Designing a nanobody against a Deinococcus DUF5753 protein

This site on the DUF5753 domain-containing protein from Deinococcus poses a mixed chemical problem. Its helices and their connecting loop put greasy side chains beside acidic ones and exposed backbone, so a binder has to cover nonpolar surface while leaving polar groups with suitable partners. The binder here is a 120-residue nanobody with three recognition loops, CDR1, CDR2 and CDR3.

The target sequence, possibly one domain of the protein: MGWRIFATAEIRDSHATLYLTPQQTVCLRAKAGEALLLDRAYATVEDAIMDAAVQPQLPQPLYDALLDAVERRSHAEAEELRWTPQWPDDS

The starting nanobody: QVQLQESGGGLVQPGGSLRLSCAASGSIINIQYMGWYRQTPGNQRELVATIFKYGLTNYADSLKGRFTISRENAENTVYLQMNSLKPEDTAIYYCKYLQRLPSGYSADYWGQGTQVTVSS

The two are predicted to dock like this:
């Protein structure tokens, strides 16, 4: 399974993971403890962040931490991954 | 609630530039993102550019490199710099602010639109 973690965020017992699939889609999964808050697929990281922004079940501090984590990954890197992610040679 | 004031549209020749501005005022609580959309007659509004609360930006693929979204630090004003304008950029441009209310639900705010016309 060729998943790549793009960004993670954690606040108290809540966490969110934004990751890329080998099929060039983006998944956002968020949990509070064992409770699933959000688990959705998107075409791009930006689409995921836009959708997460309107989800009332996603705590604002967790969303803010996720957005900060995405921003630290550099805007240019996120856009390159969105266009044609290249899996590095794992050798 | 939130009032948006757009400015900067107008008539420009192909290859020219325009800078759109959108200032928000009123009950501003927690802006998740701000952005620009455009619309031609008979079509749905399409995304042009978005800027998120901490500065991350997103552009429609066809506009990347020609258009730049930006904001003033700690201000509720968003700009769209449009360079190398083409006739197909002719549209009504709308700014959008999205904020999350204390209830947890979101509220969309749209400007009235400003016309951009690119014609020789």
């Amino acid at each position: 399974m060729g998943w790549r973690i793009f960004a993670t965020a954690e606040i108290r017992d809540s966490h969110a993971t934004l990751y890329l699939t080998p099929q060039q889609t983006v998944c956002l999964r968020a949990k509070a403890g064992e409770a699933l808050l959000l688990d959705r697929a998107y075409a791009t990281v930006e689409d995921a962040i836009m959708d997460a922004a309107v989800q009332p079940q996603l705590p604002q501090p967790l969303y803010d931490a996720l957005l900060d984590a995405v921003e630290r990954r550099s805007h240019a890197e996120a856009e390159e991954l969105r266009w044609t992610p290249q899996w590095p040679d794992d050798s | 609630q939130v009032q948006l004031q757009e400015s900067g549209g107008g008539l420009v020749q192909p290859g020219g530039s325009l800078r759109l501005s959108c200032a928000a005022s009123g009950s501003i609580i927690n802006i998740q993102y701000m952005g620009w959309y455009r619309q031609t007659p008979g079509n749905q509004r399409e995304l042009v550019a978005t800027i998120f609360k901490y500065g991350l930006t997103n552009y429609a693929d066809s506009l990347k490199g020609r258009f730049t979204i930006s904001r003033e630090n700690a201000e509720n004003t968003v700009y769209l710099q449009m360079n190398s304008l083409k006739p197909e950029d002719t549209a009504i441009y709308y700014c959008k602010y999205l904020q999350r209310l204390p209830s947890g639900y979101s509220a969309d705010y749209w400007g009235q639109g400003t016309q951009v016309t690119v014609s020789s």

Residues are numbered sequentially along each chain, not by an antibody convention. Each mutant is made from, and compared with, the best design so far, called the working design. All structures and binding changes are a computer model's predictions, not laboratory observations.

1. The binder's L98, in CDR3, rests against target V54. Does L98I make the nanobody stickier? No, it is predicted to be about equally sticky. Isoleucine only grazes V54, which suggests that close packing here is not essential. The working design keeps leucine.

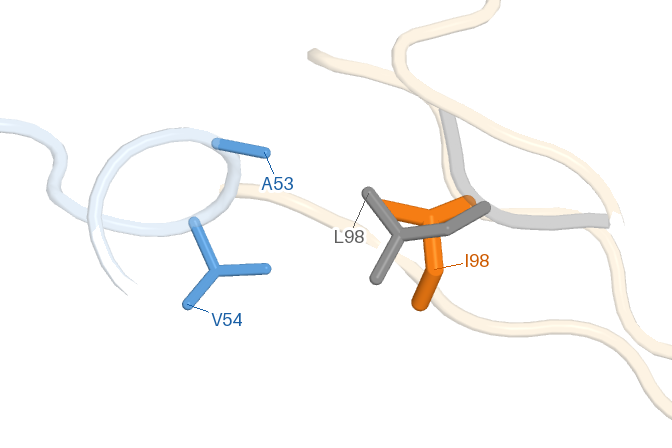
L98I near target A53 and V54, with the old side chain in gray, the new one in orange and target residues in blue. Dashes in these pictures mark polar contacts in a single prediction; the text counts only contacts that most of the models share.

2. R100, in CDR3, hydrogen-bonds to the backbone of target loop residues Q55 and L58. Is R100N an upgrade? No, it is a large predicted downgrade. The mutant has no reliable placement on the target, plausibly because asparagine is too short to reach that backbone. Arginine stays.

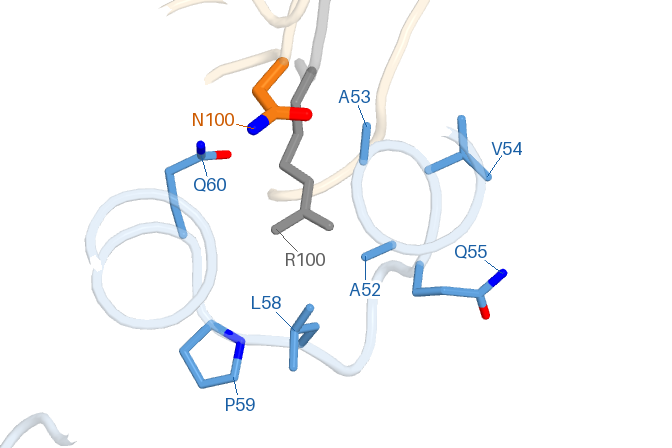
R100N laid onto the working design's pose, near target Q55, L58 and Q60.

3. The binder's Y59, in CDR2, makes no consistent contact with the target. Would dropping Y59L from the panel mean missing a better binder? No, it is expected to bind about the same. Leucine finds no lasting partner either, so this position probably contributes little, and tyrosine remains.

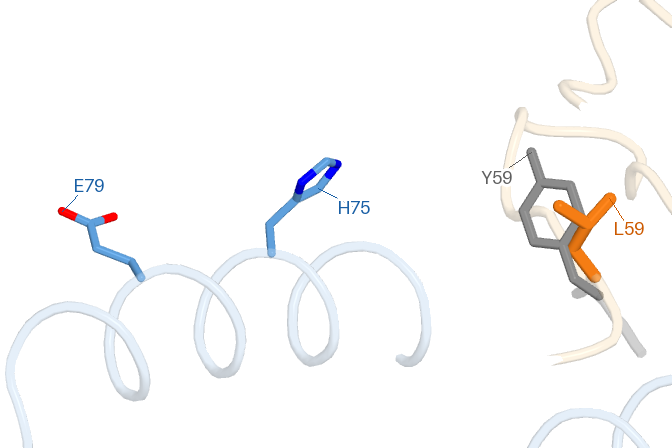
Y59L with target H75 and E79.

4. L98T puts a small polar side chain where the CDR3 leucine meets target V54. Keep or toss, binding-wise? Either, since modelled binding hardly moves, and the working design is unchanged. Threonine just brushes V54, while binder Y54 gains a hydrogen bond to target D64 and stops resting on target D68. Looser packing at position 98 again seems tolerable.

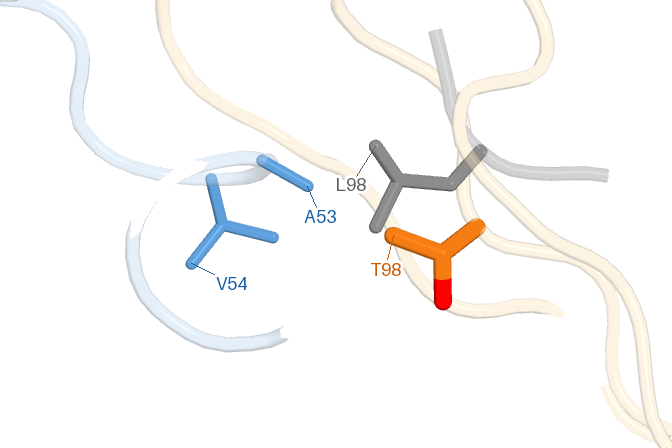
L98T beside target A53 and V54.

5. G104, in CDR3, lies just within reach of target P56. Does G104F make the binder stickier? No, it is predicted to be less sticky, so glycine stays. No dependable bound arrangement emerges. The ring may crowd the target loop, or CDR3 may need glycine's backbone flexibility.

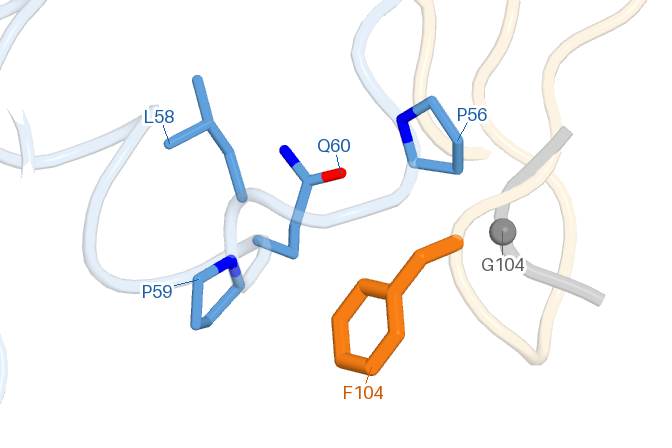
G104F with target P56, L58, P59 and Q60.

6. R100H replaces the CDR3 arginine that bonds to the backbone of target Q55 and L58. Is it an upgrade? No, it is a computed downgrade and is set aside. Its position on the target is uncertain. Histidine can donate hydrogen bonds, but it is shorter and mostly uncharged, which probably makes it a poor substitute.

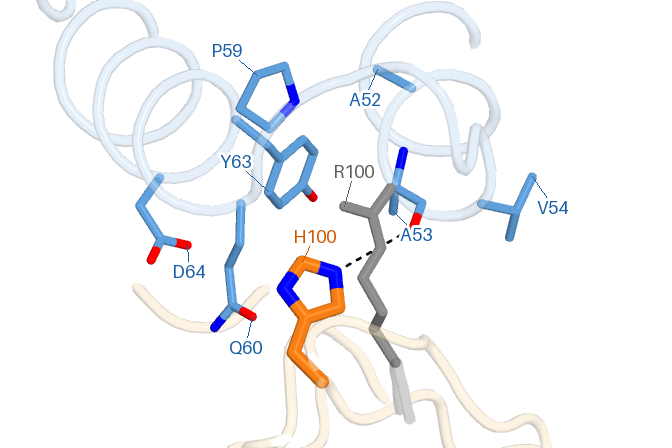
R100H near target A53, V54, P59 and Q60.

7. In CDR1, Q32 hydrogen-bonds to target Q60 and the A53 backbone and leans on target A53 and Y63, while Y33 covers target M50 and A53. N58, in CDR2, touches target E46. Would leaving out Q32M+Y33F+N58R mean missing a better binder? No, predicted binding is about the same, and none is carried forward. M32 lies against target A53, Q60 and Y63 without hydrogen bonds, and F33 keeps tyrosine's partners. R58 contacts target E46 and M50 and forms a salt bridge with D47, while binder Y54 leaves target D68. Gains and losses may cancel.

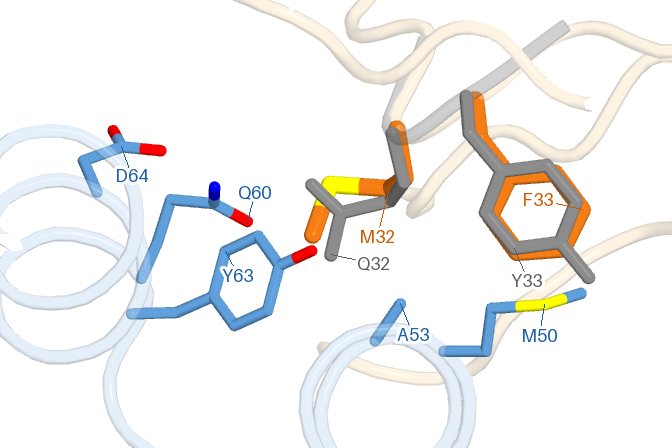
Q32M+Y33F with target M50, A53, Q60 and Y63.

8. Y33F alone removes the hydroxyl from the CDR1 ring covering target M50 and A53. Keep or toss? Toss, as modelled binding worsens. The complex is not placed reliably, and the earlier contacts do not explain why the hydroxyl matters. The other replacements in mutant 7 may compensate for its loss.

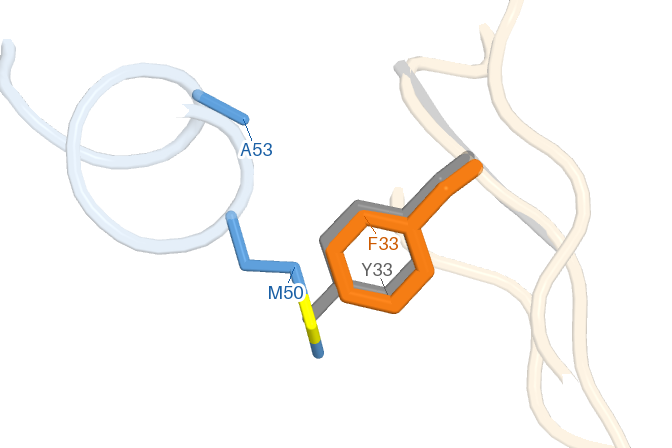
Y33F beside target M50 and A53.

9. The binder's Y33 covers target M50 and A53, its CDR2 residue F52 sits on target I49, M50 and L67, and its G104 grazes target P56. Does Y33D+F52W+G104A make it stickier? No, it is predicted to be far less sticky and is discarded. No convincing complex results. A charge against nonpolar surface or an oversized ring could be responsible, but the effects cannot be separated.

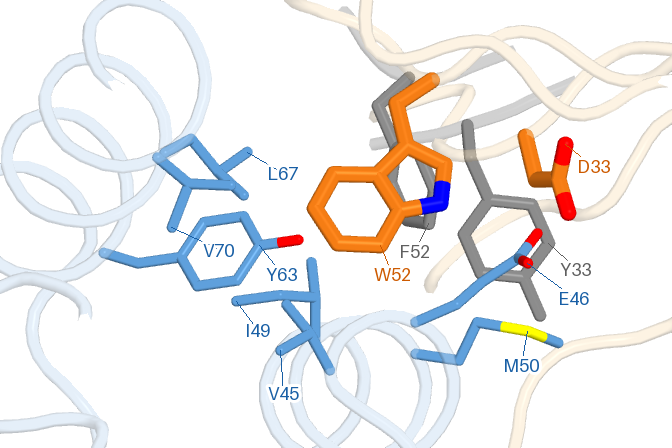
Y33D+F52W with target I49, M50, Y63 and L67.

10. The binder's Q32 bonds to target Q60 and the A53 backbone. In CDR2, Y54 lies along target D64, L67 and D68, and the L56 backbone hydrogen-bonds to target E71. Is Q32F+Y54N+L56V an upgrade? No, it is a steep predicted downgrade, and the working design stands. The bound geometry is unresolved. Lost hydrogen bonds at 32 and shorter reach at 54 are possible causes, though no replacement can be singled out.

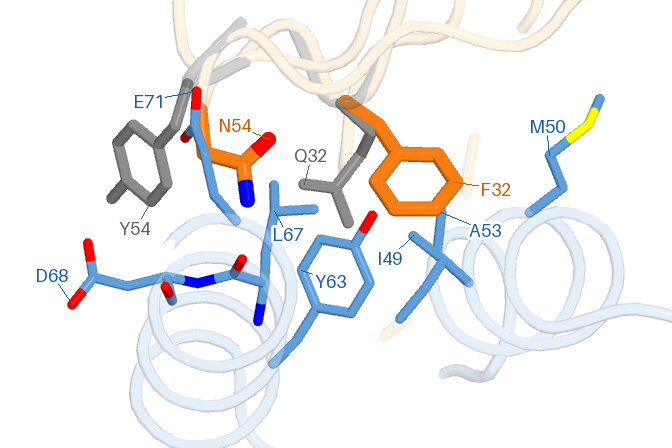
Q32F+Y54N laid onto the working design's pose, near target A53, Y63, L67 and D68.

11. R100I puts a hydrocarbon side chain where CDR3 bonds to the backbone of target Q55 and L58. Would dropping it mean missing a better binder? No, drop it, because computed binding declines. There is no trustworthy pose, and isoleucine's side chain cannot hydrogen-bond. With asparagine and histidine also faring poorly, this position appears to need arginine's combination of length and donors.

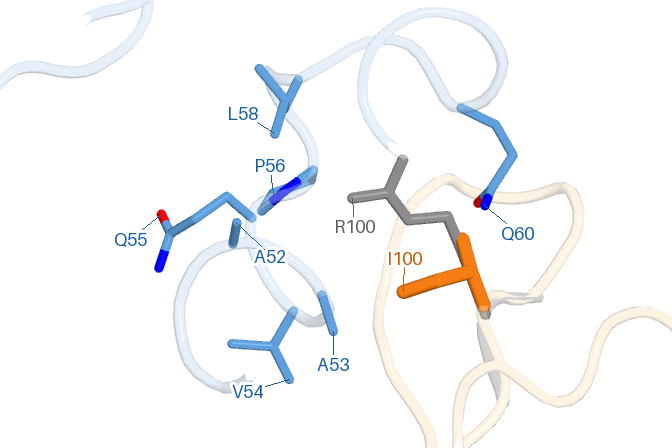
R100I laid onto the working design's pose, near target Q55, P56 and L58.

12. Y54R replaces the CDR2 ring lying along target D64, L67 and D68. Keep or toss, binding-wise? Keep, since predicted binding improves, and this becomes the working design. R54 still contacts target L67 and forms a salt bridge with D68, while binder L56 now meets target I49. Arginine probably suits this helix because its stem can cover leucine while its charged tip pairs with aspartate.

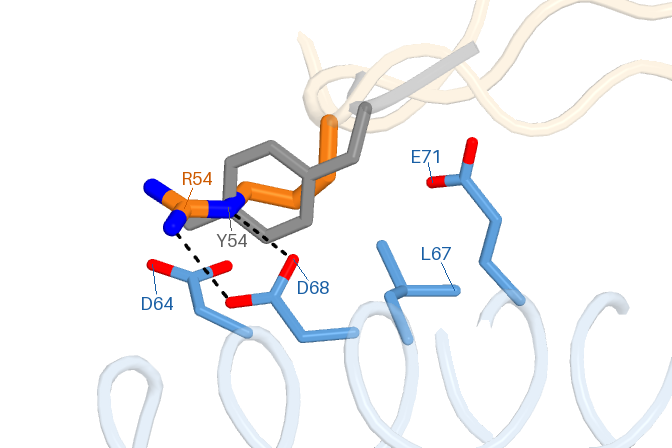
Y54R with target D64, L67, D68 and E71.

13. The neighbouring K53 in CDR2 now rests on target D64 and L67, with a salt bridge to D64. Does K53R make the binder stickier? Yes, it is predicted to be stickier, and R53 joins R54 in the working design. Arginine preserves those contacts and also reaches target Q60 and Y63, while binder L56 shifts from target I49 to V70. With the charge unchanged, the gain likely comes from the broader, flatter tip covering more of the helix.

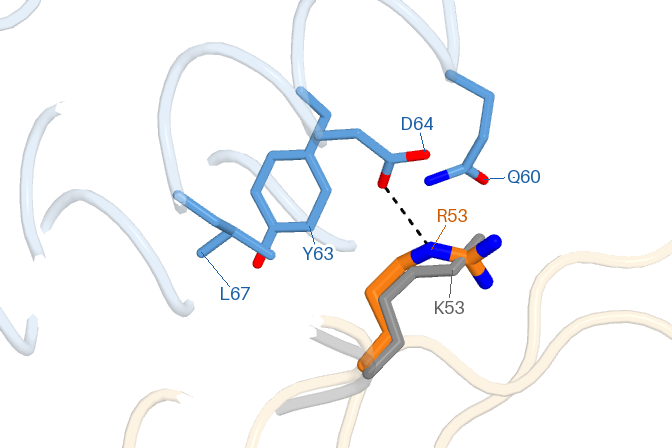
K53R with target Q60, Y63, D64 and L67.

14. I29 and I31, in CDR1, have no regular target partners, while Y105, in CDR3, leans on target P56. Is I29S+I31F+Y105G an upgrade? Yes, it is a predicted upgrade, and all three enter the working design. None of the new residues touches the target consistently, and binder Q32 loses its bond to the target A53 backbone, so the contacts do not explain the gain. Loop shape may be involved, but no single replacement can take credit.

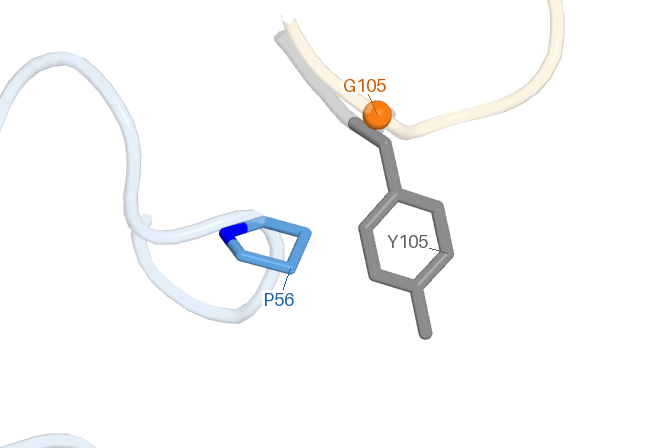
Y105G beside target P56.

15. The binder's Q32 now touches target A53 and bonds to target Q60, its N58 meets target E46, and its L98 meets target V54. Would omitting Q32L+N58I+L98Q mean missing a better binder? No, omit it, as expected binding falls sharply. L32 keeps A53 but loses the Q60 bond, I58 contacts target E46 and M50, and Q98 still meets V54. Binder R53 also leaves target Y63. The missing hydrogen bond is one suspect among these simultaneous changes.

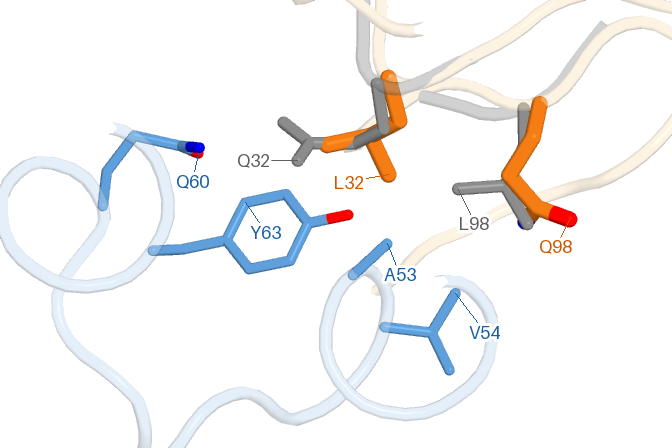
Q32L+L98Q with target A53, V54, Q60 and Y63.

16. D108E lengthens an acidic CDR3 side chain that has no steady partner on the target. Keep or toss? Either, because computed binding is essentially unaffected. Glutamate likewise makes no lasting contact, which probably explains the indifference. The working design retains aspartate.

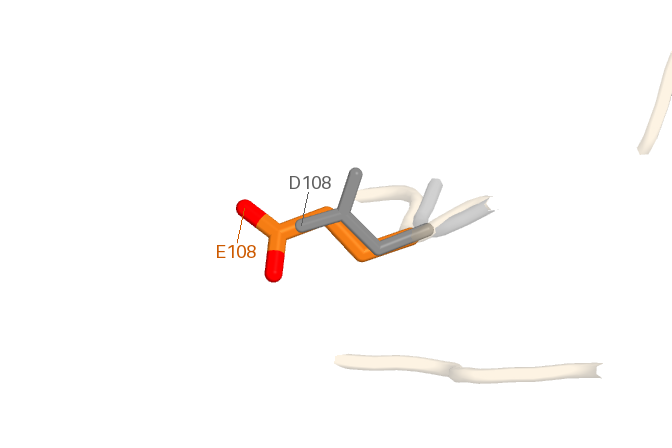
D108E, with no target residue close enough to be drawn.

17. L98F places an aromatic ring where the CDR3 leucine meets target V54. Does it make the binder stickier? No, it is predicted to be much less sticky, so leucine stays. F98 contacts target A53 and V54, and binder Q32 reaches target Y63. However, binder N30 loses its hydrogen bond to target Q60, binder R53 leaves target Y63, and binder S106 leaves target V54. The ring seems to fit only by displacing other parts of the interface.

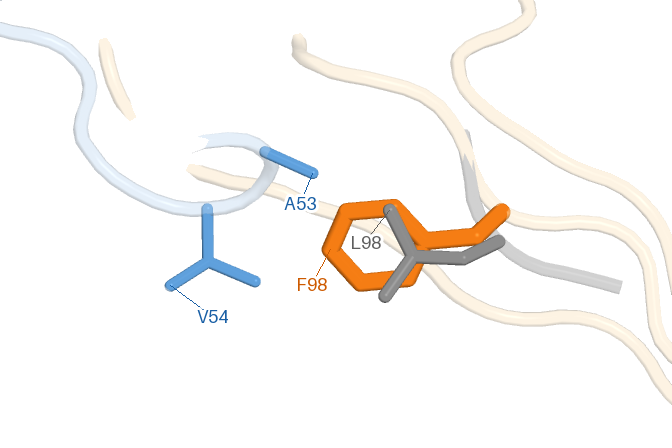
L98F beside target A53 and V54.

18. N30, in CDR1, hydrogen-bonds to target Q60, while L98 and S106, in CDR3, both touch target V54. Is N30Q+L98M+S106Y an upgrade? No, it is a large modelled downgrade and is not adopted. Q30 scarcely reaches Q60, although M98 and Y106 both contact V54 and binder Q32 regains its bond to the target A53 backbone. The lost Q60 bond or crowding around V54 could each contribute.

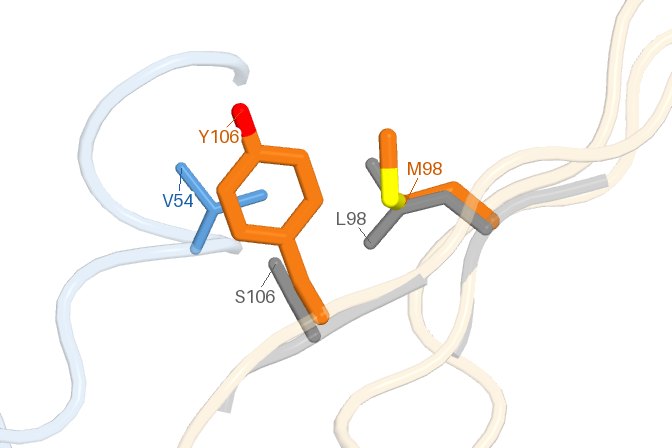
L98M+S106Y around target V54.

19. Q32L alone replaces the CDR1 glutamine that touches target A53 and bonds to target Q60. Would dropping it from the panel mean missing a better binder? No, drop it, since predicted binding declines greatly. The mutant has no well-defined pose, and this replacement could be enough to explain mutant 15. Leucine's side chain cannot bond to Q60, but neither can methionine's, which is tolerated in mutant 7. Leucine's branched shape, or the different accompanying residues, may therefore matter too.

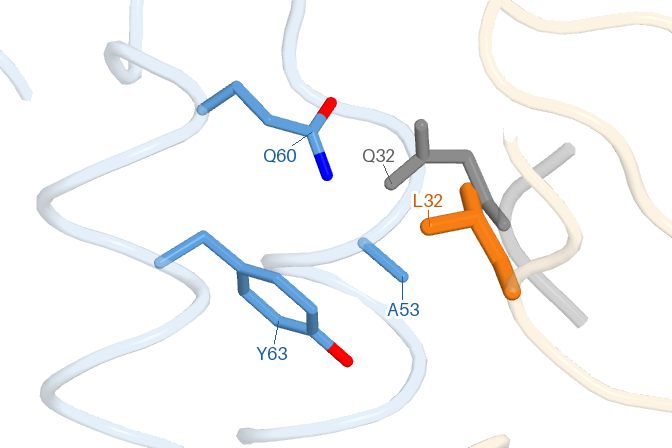
Q32L with target A53, Q60 and Y63.

The best design overall is mutant 14, which carries I29S+I31F+K53R+Y54R+Y105G. It is predicted to bind far better than the starting nanobody, and its interface is modelled with confidence.

Its sequence: QVQLQESGGGLVQPGGSLRLSCAASGSISNFQYMGWYRQTPGNQRELVATIFRRGLTNYADSLKGRFTISRENAENTVYLQMNSLKPEDTAIYYCKYLQRLPSGGSADYWGQGTQVTVSS

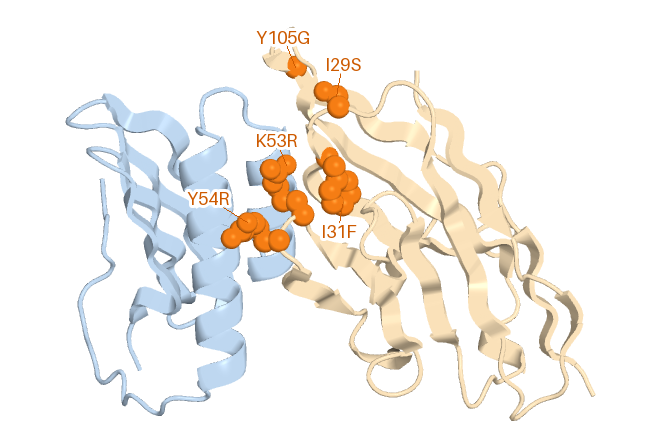
The whole final complex, with the target in pale blue, the binder in pale orange and side chains that differ from the start as orange spheres.

Against this target, the predictions favor arginine at binder positions 53 and 54, where it pairs with target D64 and D68, respectively, and covers target L67. Each of these replacements improves predicted binding in a step of its own. Arginine is also favored at 100, where in the final design it hydrogen-bonds to the backbone of target A52, A53, Q55 and L58.

The nonpolar patch of target I49, M50, A53 and L67 is covered by binder Y33 and F52, with tyrosine preferred to phenylalanine at 33. The amides of binder N30 and Q32 supply hydrogen bonds to target Q60, although neither N30 nor F52 is tested alone. At binder position 98, beside target V54, a modest side chain such as leucine, isoleucine or threonine suffices. The replacements tried at 59 and 108 make little difference, and the ring at 105 is dispensable, at least alongside I29S+I31F.

The predictions argue against shorter side chains at binder position 100, leucine at 32, and phenylalanine at 98 or 104. They favor added reach and positive charge toward the target's acidic helix, with the hydrogen bonds to its loop and to its Q60 left intact.